# Side-chain swaps in an antibody against Stage II sporulation protein AA

The target is Stage II sporulation protein AA (anti-sigma F factor antagonist) from Bacillaceae: MTFNVVDNSRERDEVIIVISGELDIFTIGEVMNKIDELTVRTCILDFSGVTFIDSSGIGFVLRKIMDWQEEGRSLTFINLQPAVHEVMEEMGAFLILEEVLK

The starting antibody Fv, with its heavy and light chains each numbered sequentially: VH: QVQLKQSGPGLVQPSQSLSITCTVSGFSDMNYAFHWVRQSPGKGLEWLGVITPGGSTYYNTPFTSRLSINKDNSKSQVFFKMNSLQSNDTAIYYCARATKYEVGILEYWGQGTLVTVSA VL: DILLTQSPVILSVSPGERVSFSCRASQSVENYLHWYQQRTNGSPRLLIKYASTLESGIPSRFSGSGSGTDFTLSINSVESEDIADYYCQQTYYGTITFGAGTKLELK

Computed backbone of the complex, before any changes:
Amino acid sequence: MTFNVVDNSRERDEVIIVISGELDIFTIGEVMNKIDELTVRTCILDFSGVTFIDSSGIGFVLRKIMDWQEEGRSLTFINLQPAVHEVMEEMGAFLILEEVLK
Amino acid sequence: QVQLKQSGPGLVQPSQSLSITCTVSGFSDMNYAFHWVRQSPGKGLEWLGVITPGGSTYYNTPFTSRLSINKDNSKSQVFFKMNSLQSNDTAIYYCARATKYEVGILEYWGQGTLVTVSA
Amino acid sequence: DILLTQSPVILSVSPGERVSFSCRASQSVENYLHWYQQRTNGSPRLLIKYASTLESGIPSRFSGSGSGTDFTLSINSVESEDIADYYCQQTYYGTITFGAGTKLELK
């Protein structure tokens, strides 16, 4: 798992984290630590390179989205591959997100 | 009905290598994480490493220099190789398959392979 | 690494008694704490996931509770087939570790 940061903090108060590889208990910590370093209002996780995600990976992302919303900040993800979308749907992640992001 | 069958017990001389094959049968494909865990009287259950569904490997820090995990999806086999064995590597070695949705929770276990490193 | 401390080392009980196993983590693992049973000469068997979720096929006399650092496995009425070693495992991101185990035996 690797990630690349697109820093638009001065222009748009925004950071994009482009992630590649597998998101699970062995890899998710590096991403969570990077998100925790941010002071911007908006962060977008670009999942275009994410080939696999497990229940722990989903859980940590959803928890962080909720934490950011409670702080008045926006954390979202985009560009899910079909296999990852299927796992997230089976885990009920989209139902949780729908409730959180009203 | 998922079964993990490990190759038989081994007697290993000091400094030699250990190889174990774990064969998966039943209604399982190979799109799961497979782990190796050993058990000894001195250290109990000790996690050694994993091969993920995508083929990435992660090893417990003490073993990174001498452990190799591979798989052959077409043969439904997972391979464990550890080099430079010493007497304190005497243990029962297990392969285990994770659950479908959590790479770290070990749902099915092999029967174990007793490995004795001569003094 | 996150250290898991299981206590006591040995539990001695009579059949039908309630028993509880303790697992303490050196730092919070949230609910990423799982329980395994190992009978003599057997392989570990998954009992409980995520502190409290019973694995399919495990008898309802087993239950788990806790979060953060303090966790409990309980058997509400011990049967002779429950004589085994019991291990906790954490999967909080970064590493996987096991407790040293608690042995359940009959008086």

All structures and outcomes here are computational predictions, not measurements.

## Round 1: light tyrosine 32 to asparagine

This CDR-L1 swap is predicted to be harmless but no improvement, so the starting design remains the incumbent. Tyr32 rests against target Ser56 and Phe60, whereas asparagine only grazes Phe60. The ring's packing appears dispensable.

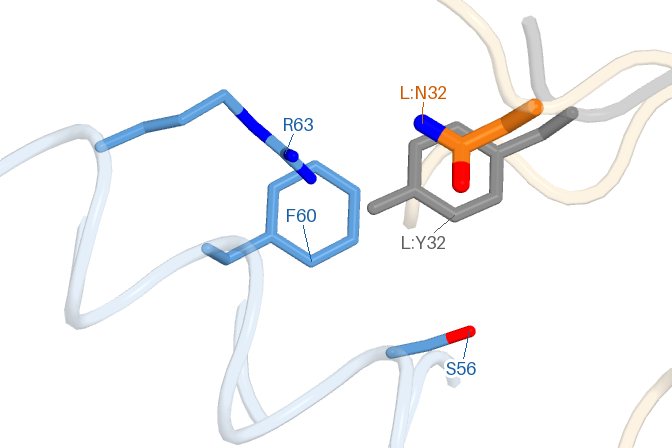
Light tyrosine 32 (gray) to asparagine (orange), with target Ser56, Phe60 and Arg63 in blue. These views use one predicted model apiece and draw its polar contacts as dashes; the text counts only contacts that most of the models share.

## Round 2: heavy tyrosine 58 to glutamine

With glutamine at this CDR-H2 position, the design ranks far lower. Tyr58 packs against target Phe26, and losing its ring may be costly, but the variant cannot be placed reliably enough to tell.

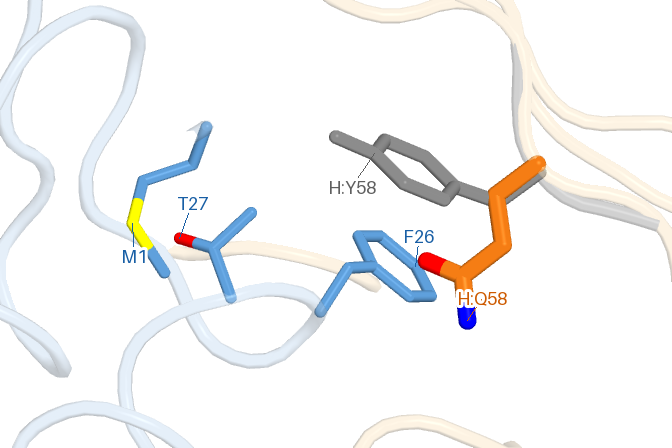
Heavy tyrosine 58 to glutamine, overlaid on the incumbent's pose, with target Met1, Phe26 and Thr27.

## Round 3: heavy glutamate 102 to arginine

Reversing this CDR-H3 charge gives a much poorer predicted binder. Glu102 hydrogen-bonds to target Ser56 but lies near the negative target Asp54, so a positive residue looks attractive. Arginine may be too bulky, though its binding geometry is too uncertain to confirm that.

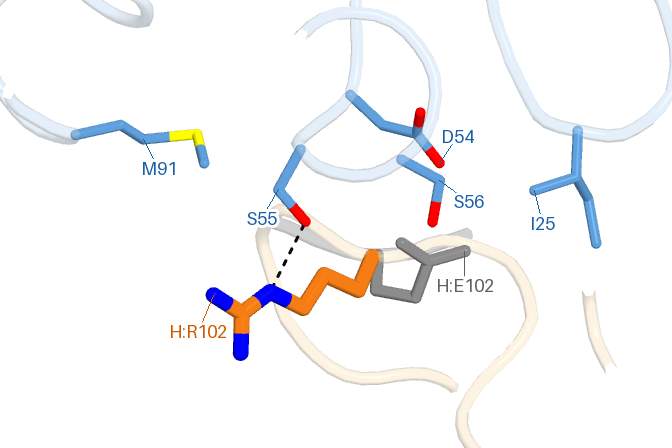
Heavy glutamate 102 to arginine, with target Asp54, Ser55 and Ser56.

## Round 4: heavy threonine 52 to arginine

Predicted affinity increases, and this CDR-H2 variant becomes the incumbent. Threonine hydrogen-bonds to target Glu22. The longer arginine lies against target Glu22 and Phe26 and reaches Asp24 to form a salt bridge. Complementing this acidic loop plausibly outweighs losing the hydrogen bonds to Glu22 from threonine and the heavy Gly54 backbone.

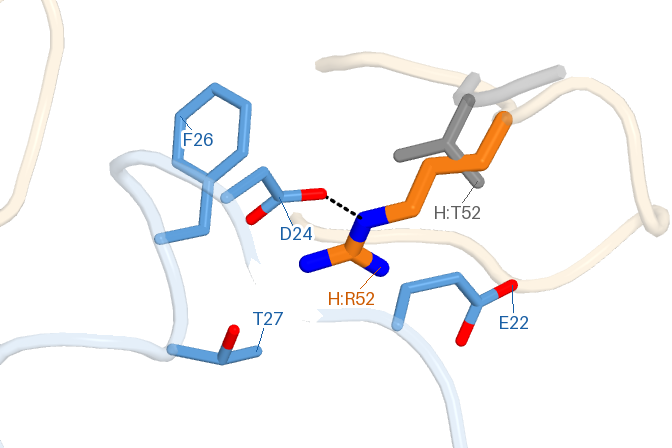
Heavy threonine 52 to arginine, with target Glu22, Asp24 and Phe26.

## Round 5: heavy tyrosine 101 to lysine

This CDR-H3 variant ranks about level with the incumbent and is set aside. Tyr101 touches Val87 and Met91 on a target helix and hydrogen-bonds to Glu90. Lysine keeps the Met91 contact and the backbone pairing with target Ser55, which may matter more than the ring.

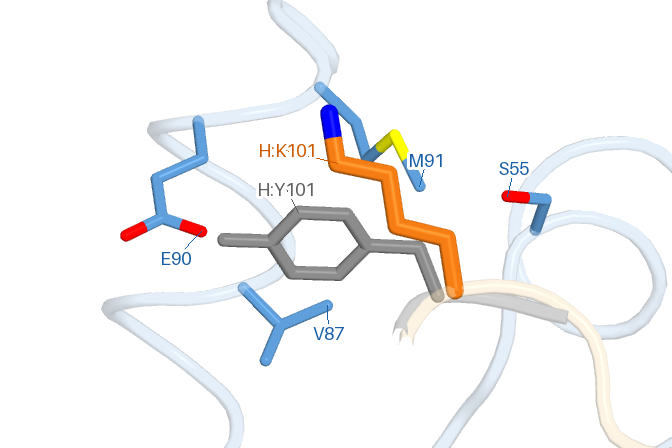
Heavy tyrosine 101 to lysine, with target Ser55, Val87, Glu90 and Met91.

## Round 6: heavy serine 56 to asparagine

Predicted affinity is essentially unchanged, so serine stays in CDR-H2. Both neutral, polar side chains hydrogen-bond to target Glu22, and asparagine's extra packing there brings no evident benefit.

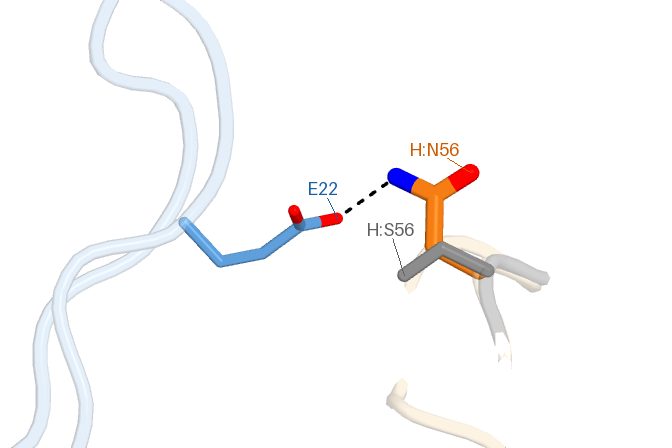
Heavy serine 56 to asparagine, with target Glu22.

## Round 7: heavy tyrosine 101 to asparagine

The swap comes out even in the prediction, and tyrosine stays. Asparagine gives up the contacts with target Val87, Glu90 and Met91, but its backbone still bonds to target Ser55. That again points to the backbone, although a new salt bridge from heavy Arg52 to target Glu22 may compensate.

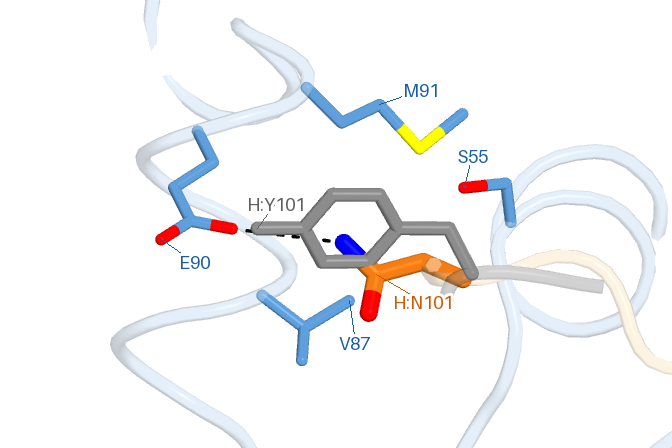
Heavy tyrosine 101 to asparagine, with target Ser55, Val87, Glu90 and Met91.

## Round 8: heavy tyrosine 58 to histidine

Histidine ranks higher and joins heavy Arg52 in the incumbent. Both the old and new rings lean on target Phe26, while Arg52 loses its contact there. Given glutamine's result, an aromatic ring seems useful here, but the contacts do not explain histidine's advantage.

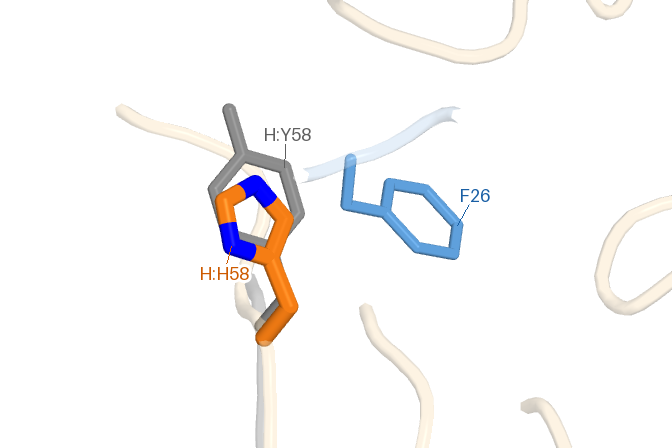
Heavy tyrosine 58 to histidine, with target Phe26.

## Round 9: heavy proline 53 to leucine

This CDR-H2 swap is predicted to be harmful. Either residue packs against target Phe52, but with leucine, heavy Val103 loses touch with target Ile25. Proline's rigidity may hold the loop in a shape that seats the wider interface.

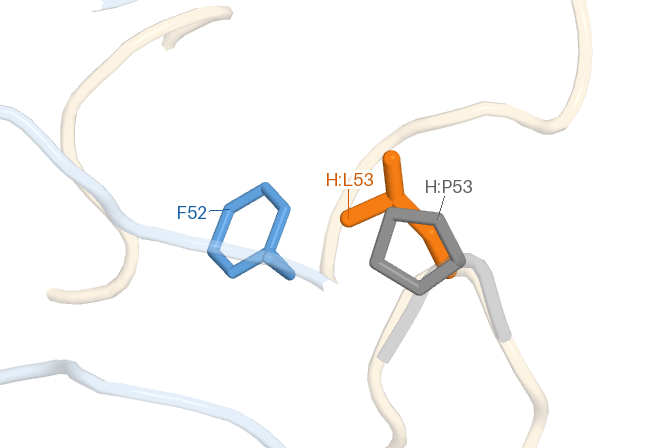
Heavy proline 53 to leucine, with target Phe52.

## Round 10: light glycine 94 to serine

Serine in CDR-L3 comes out behind in the prediction. Gly94 makes a backbone-to-backbone hydrogen bond with target Ile25. Serine trades this for contact with target Phe26, and both heavy Val103 and light Thr91 lose their packing against Ile25. Having no side chain probably lets glycine bring the backbones together.

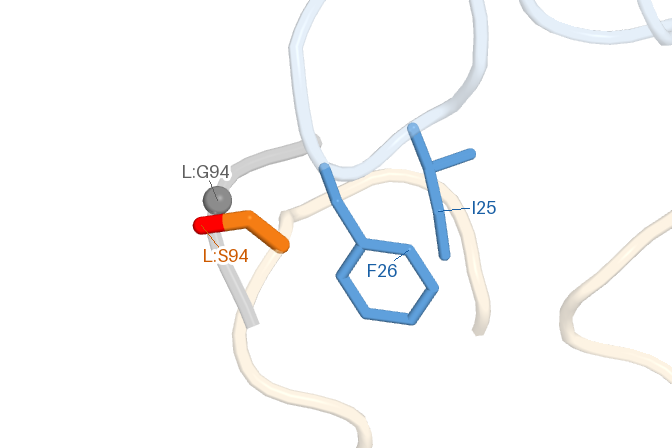
Light glycine 94 to serine, with target Ile25 and Phe26.

## Round 11: heavy glutamate 102 to alanine

The alanine variant is a better predicted binder and takes over as the incumbent. It surrenders glutamate's hydrogen bonds to target Ser56 and only brushes target Asp54 and Ser55. Removing a negative charge beside Asp54 seems worth more than those bonds, and alanine does so without arginine's bulk.

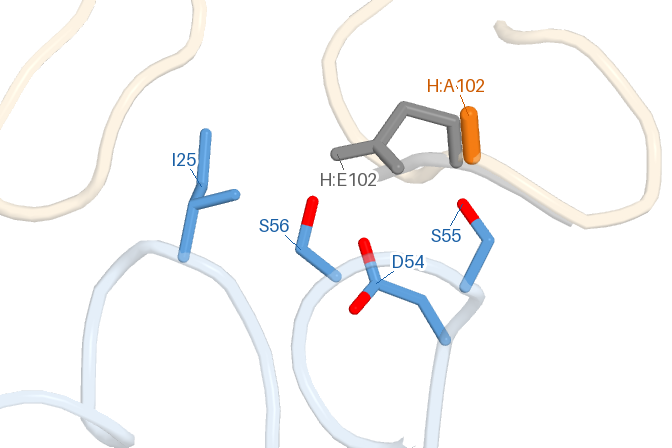
Heavy glutamate 102 to alanine, with target Asp54, Ser55 and Ser56.

## Round 12: heavy tyrosine 101 to arginine

Predicted affinity decreases. Arginine keeps the backbone bonds to target Ser55 and forms a salt bridge with Glu90, but loses tyrosine's packing against Glu90 and Met91. Elsewhere, heavy Arg52 and Pro53 part from target Phe52. The lost packing may outweigh the new charge pair.

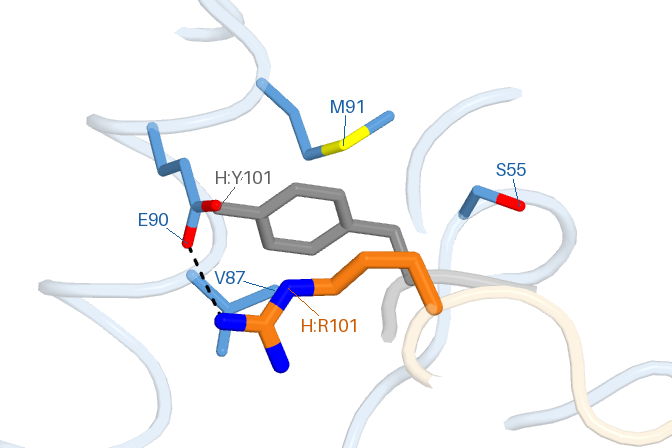
Heavy tyrosine 101 to arginine, with target Ser55, Val87, Glu90 and Met91.

## Round 13: heavy serine 56 to aspartate

This variant falls far behind in the prediction. Serine's hydrogen bond to target Glu22 gives way to two negative charges side by side. Since the similarly sized asparagine is tolerated in round 6, repulsion is the likely cause.

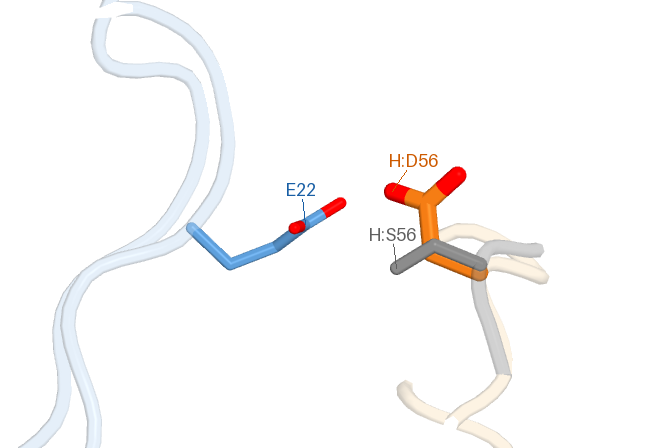
Heavy serine 56 to aspartate, with target Glu22.

## Round 14: heavy lysine 100 to tyrosine

Tyrosine at this CDR-H3 position ranks much lower. Both residues make only glancing contact with target Glu90, so the contacts leave the drop unexplained. Lysine might support the loop's shape or offer longer-range attraction to the acidic surface.

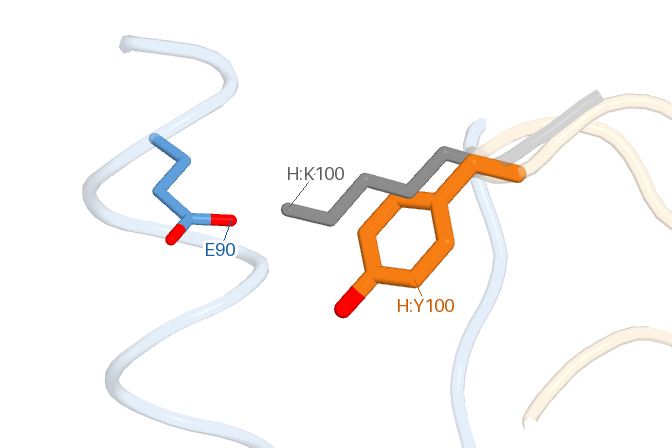
Heavy lysine 100 to tyrosine, with target Glu90.

## Round 15: light glycine 94 to tyrosine

The swap is predicted to be very harmful. Like serine, tyrosine meets target Phe26 but forfeits the backbone bond to Ile25. Heavy Arg52 and Pro53 also lose contact with target Phe52, suggesting that bulk here disturbs the fit of both chains.

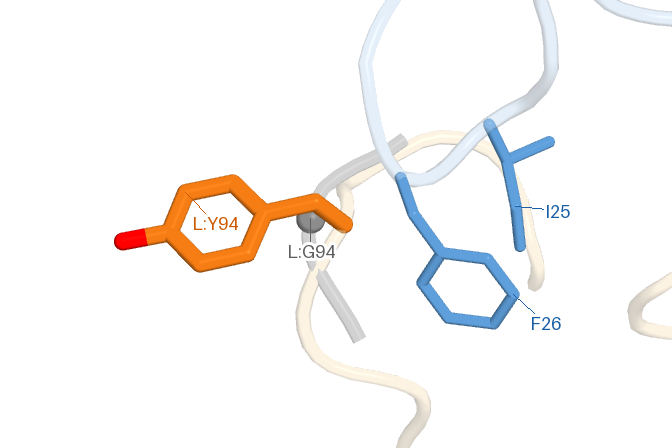
Light glycine 94 to tyrosine, with target Ile25 and Phe26.

## Round 16: heavy arginine 52 to lysine

Lysine makes a poorer predicted binder. In the incumbent, Arg52 packs against target Glu22 and Phe52 and pairs with Asp24. Lysine forms salt bridges with both acids but lacks that packing, so arginine's broad, flat tip may contribute more than charge alone.

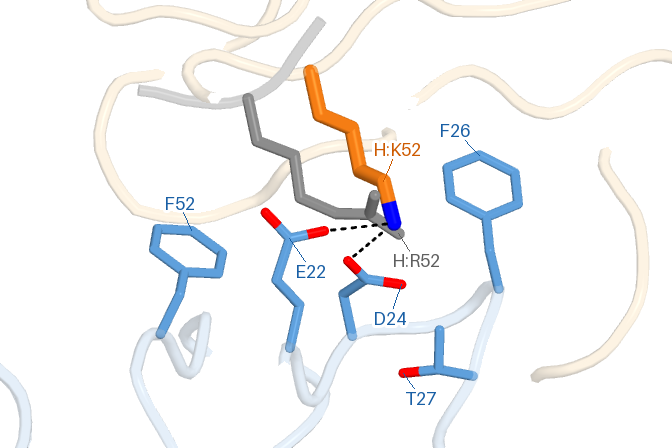
Heavy arginine 52 to lysine, with target Glu22, Asp24 and Phe52.

## Round 17: heavy arginine 52 to threonine

Restoring the original residue ranks lower. The hydrogen bonds from threonine and heavy Gly54 to target Glu22 return, but arginine's packing and its salt bridge with target Asp24 disappear. Arginine's predicted advantage thus persists alongside the later swaps.

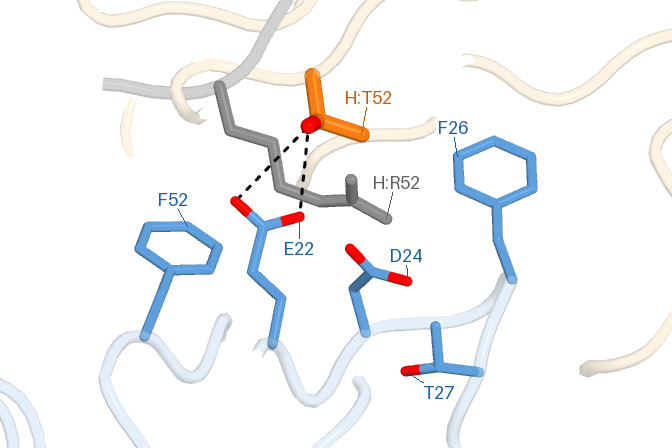
Heavy arginine 52 to threonine, with target Glu22, Asp24 and Phe52.

## Round 18: heavy arginine 52 to isoleucine

Predicted affinity decreases sharply. Isoleucine sits against target Glu22 and Phe26 but cannot replace the salt bridge with Asp24. Unlike lysine or threonine, it offers the acidic loop no polar partner, which may explain the larger loss.

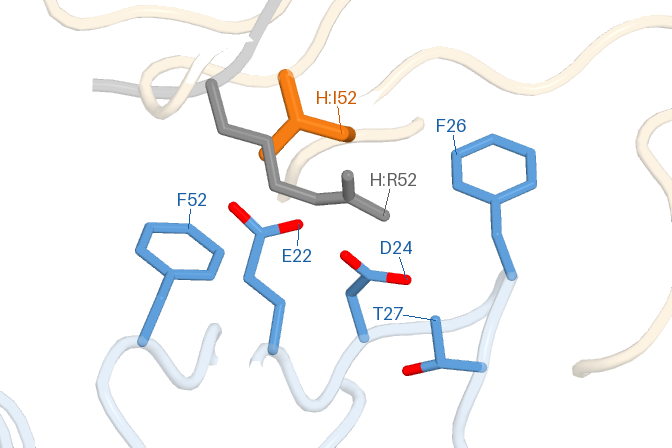
Heavy arginine 52 to isoleucine, with target Glu22, Asp24, Phe26 and Phe52.

## The resulting design

The best design overall is the incumbent from round 11, which ranks far higher than the start. It carries three heavy-chain swaps: threonine 52 to arginine, tyrosine 58 to histidine and glutamate 102 to alanine.

Its sequence: VH: QVQLKQSGPGLVQPSQSLSITCTVSGFSDMNYAFHWVRQSPGKGLEWLGVIRPGGSTHYNTPFTSRLSINKDNSKSQVFFKMNSLQSNDTAIYYCARATKYAVGILEYWGQGTLVTVSA VL: DILLTQSPVILSVSPGERVSFSCRASQSVENYLHWYQQRTNGSPRLLIKYASTLESGIPSRFSGSGSGTDFTLSINSVESEDIADYYCQQTYYGTITFGAGTKLELK

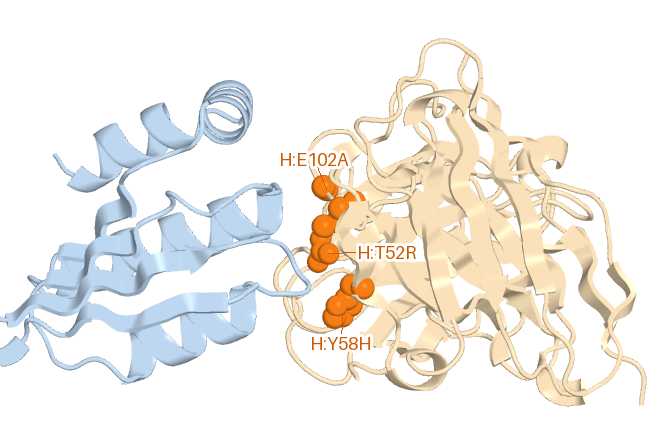
The final complex, with the target pale blue, the binder pale orange and the swapped side chains as orange spheres.

## What this target wants from a binder

The modelled interface centers on hydrophobic residues. Heavy Trp47, Val50, His58 and Val103 and light Ile96 surround target Phe26, while light Tyr93 covers target Ile25 and Phe60. Of these binder positions, only heavy 58 is varied, and there the predictions favor a ring, especially histidine.

Near the target's acids, they favor arginine at heavy 52, a neutral hydrogen-bond donor at heavy 56 and small, uncharged alanine at heavy 102. They also favor keeping heavy Pro53, heavy Lys100 and light Gly94, whose backbone pairs with target Ile25. Heavy 101 keeps its backbone bond to target Ser55 in every variant tried, though none improves on tyrosine.

The predictions argue against negative charge beside target Glu22 or Asp54, a purely hydrophobic residue at heavy 52 and a side chain at light 94. Positive charge is no general remedy, since arginine ranks lower at both heavy 101 and 102. It appears to help when the side chain also fits the surrounding packing.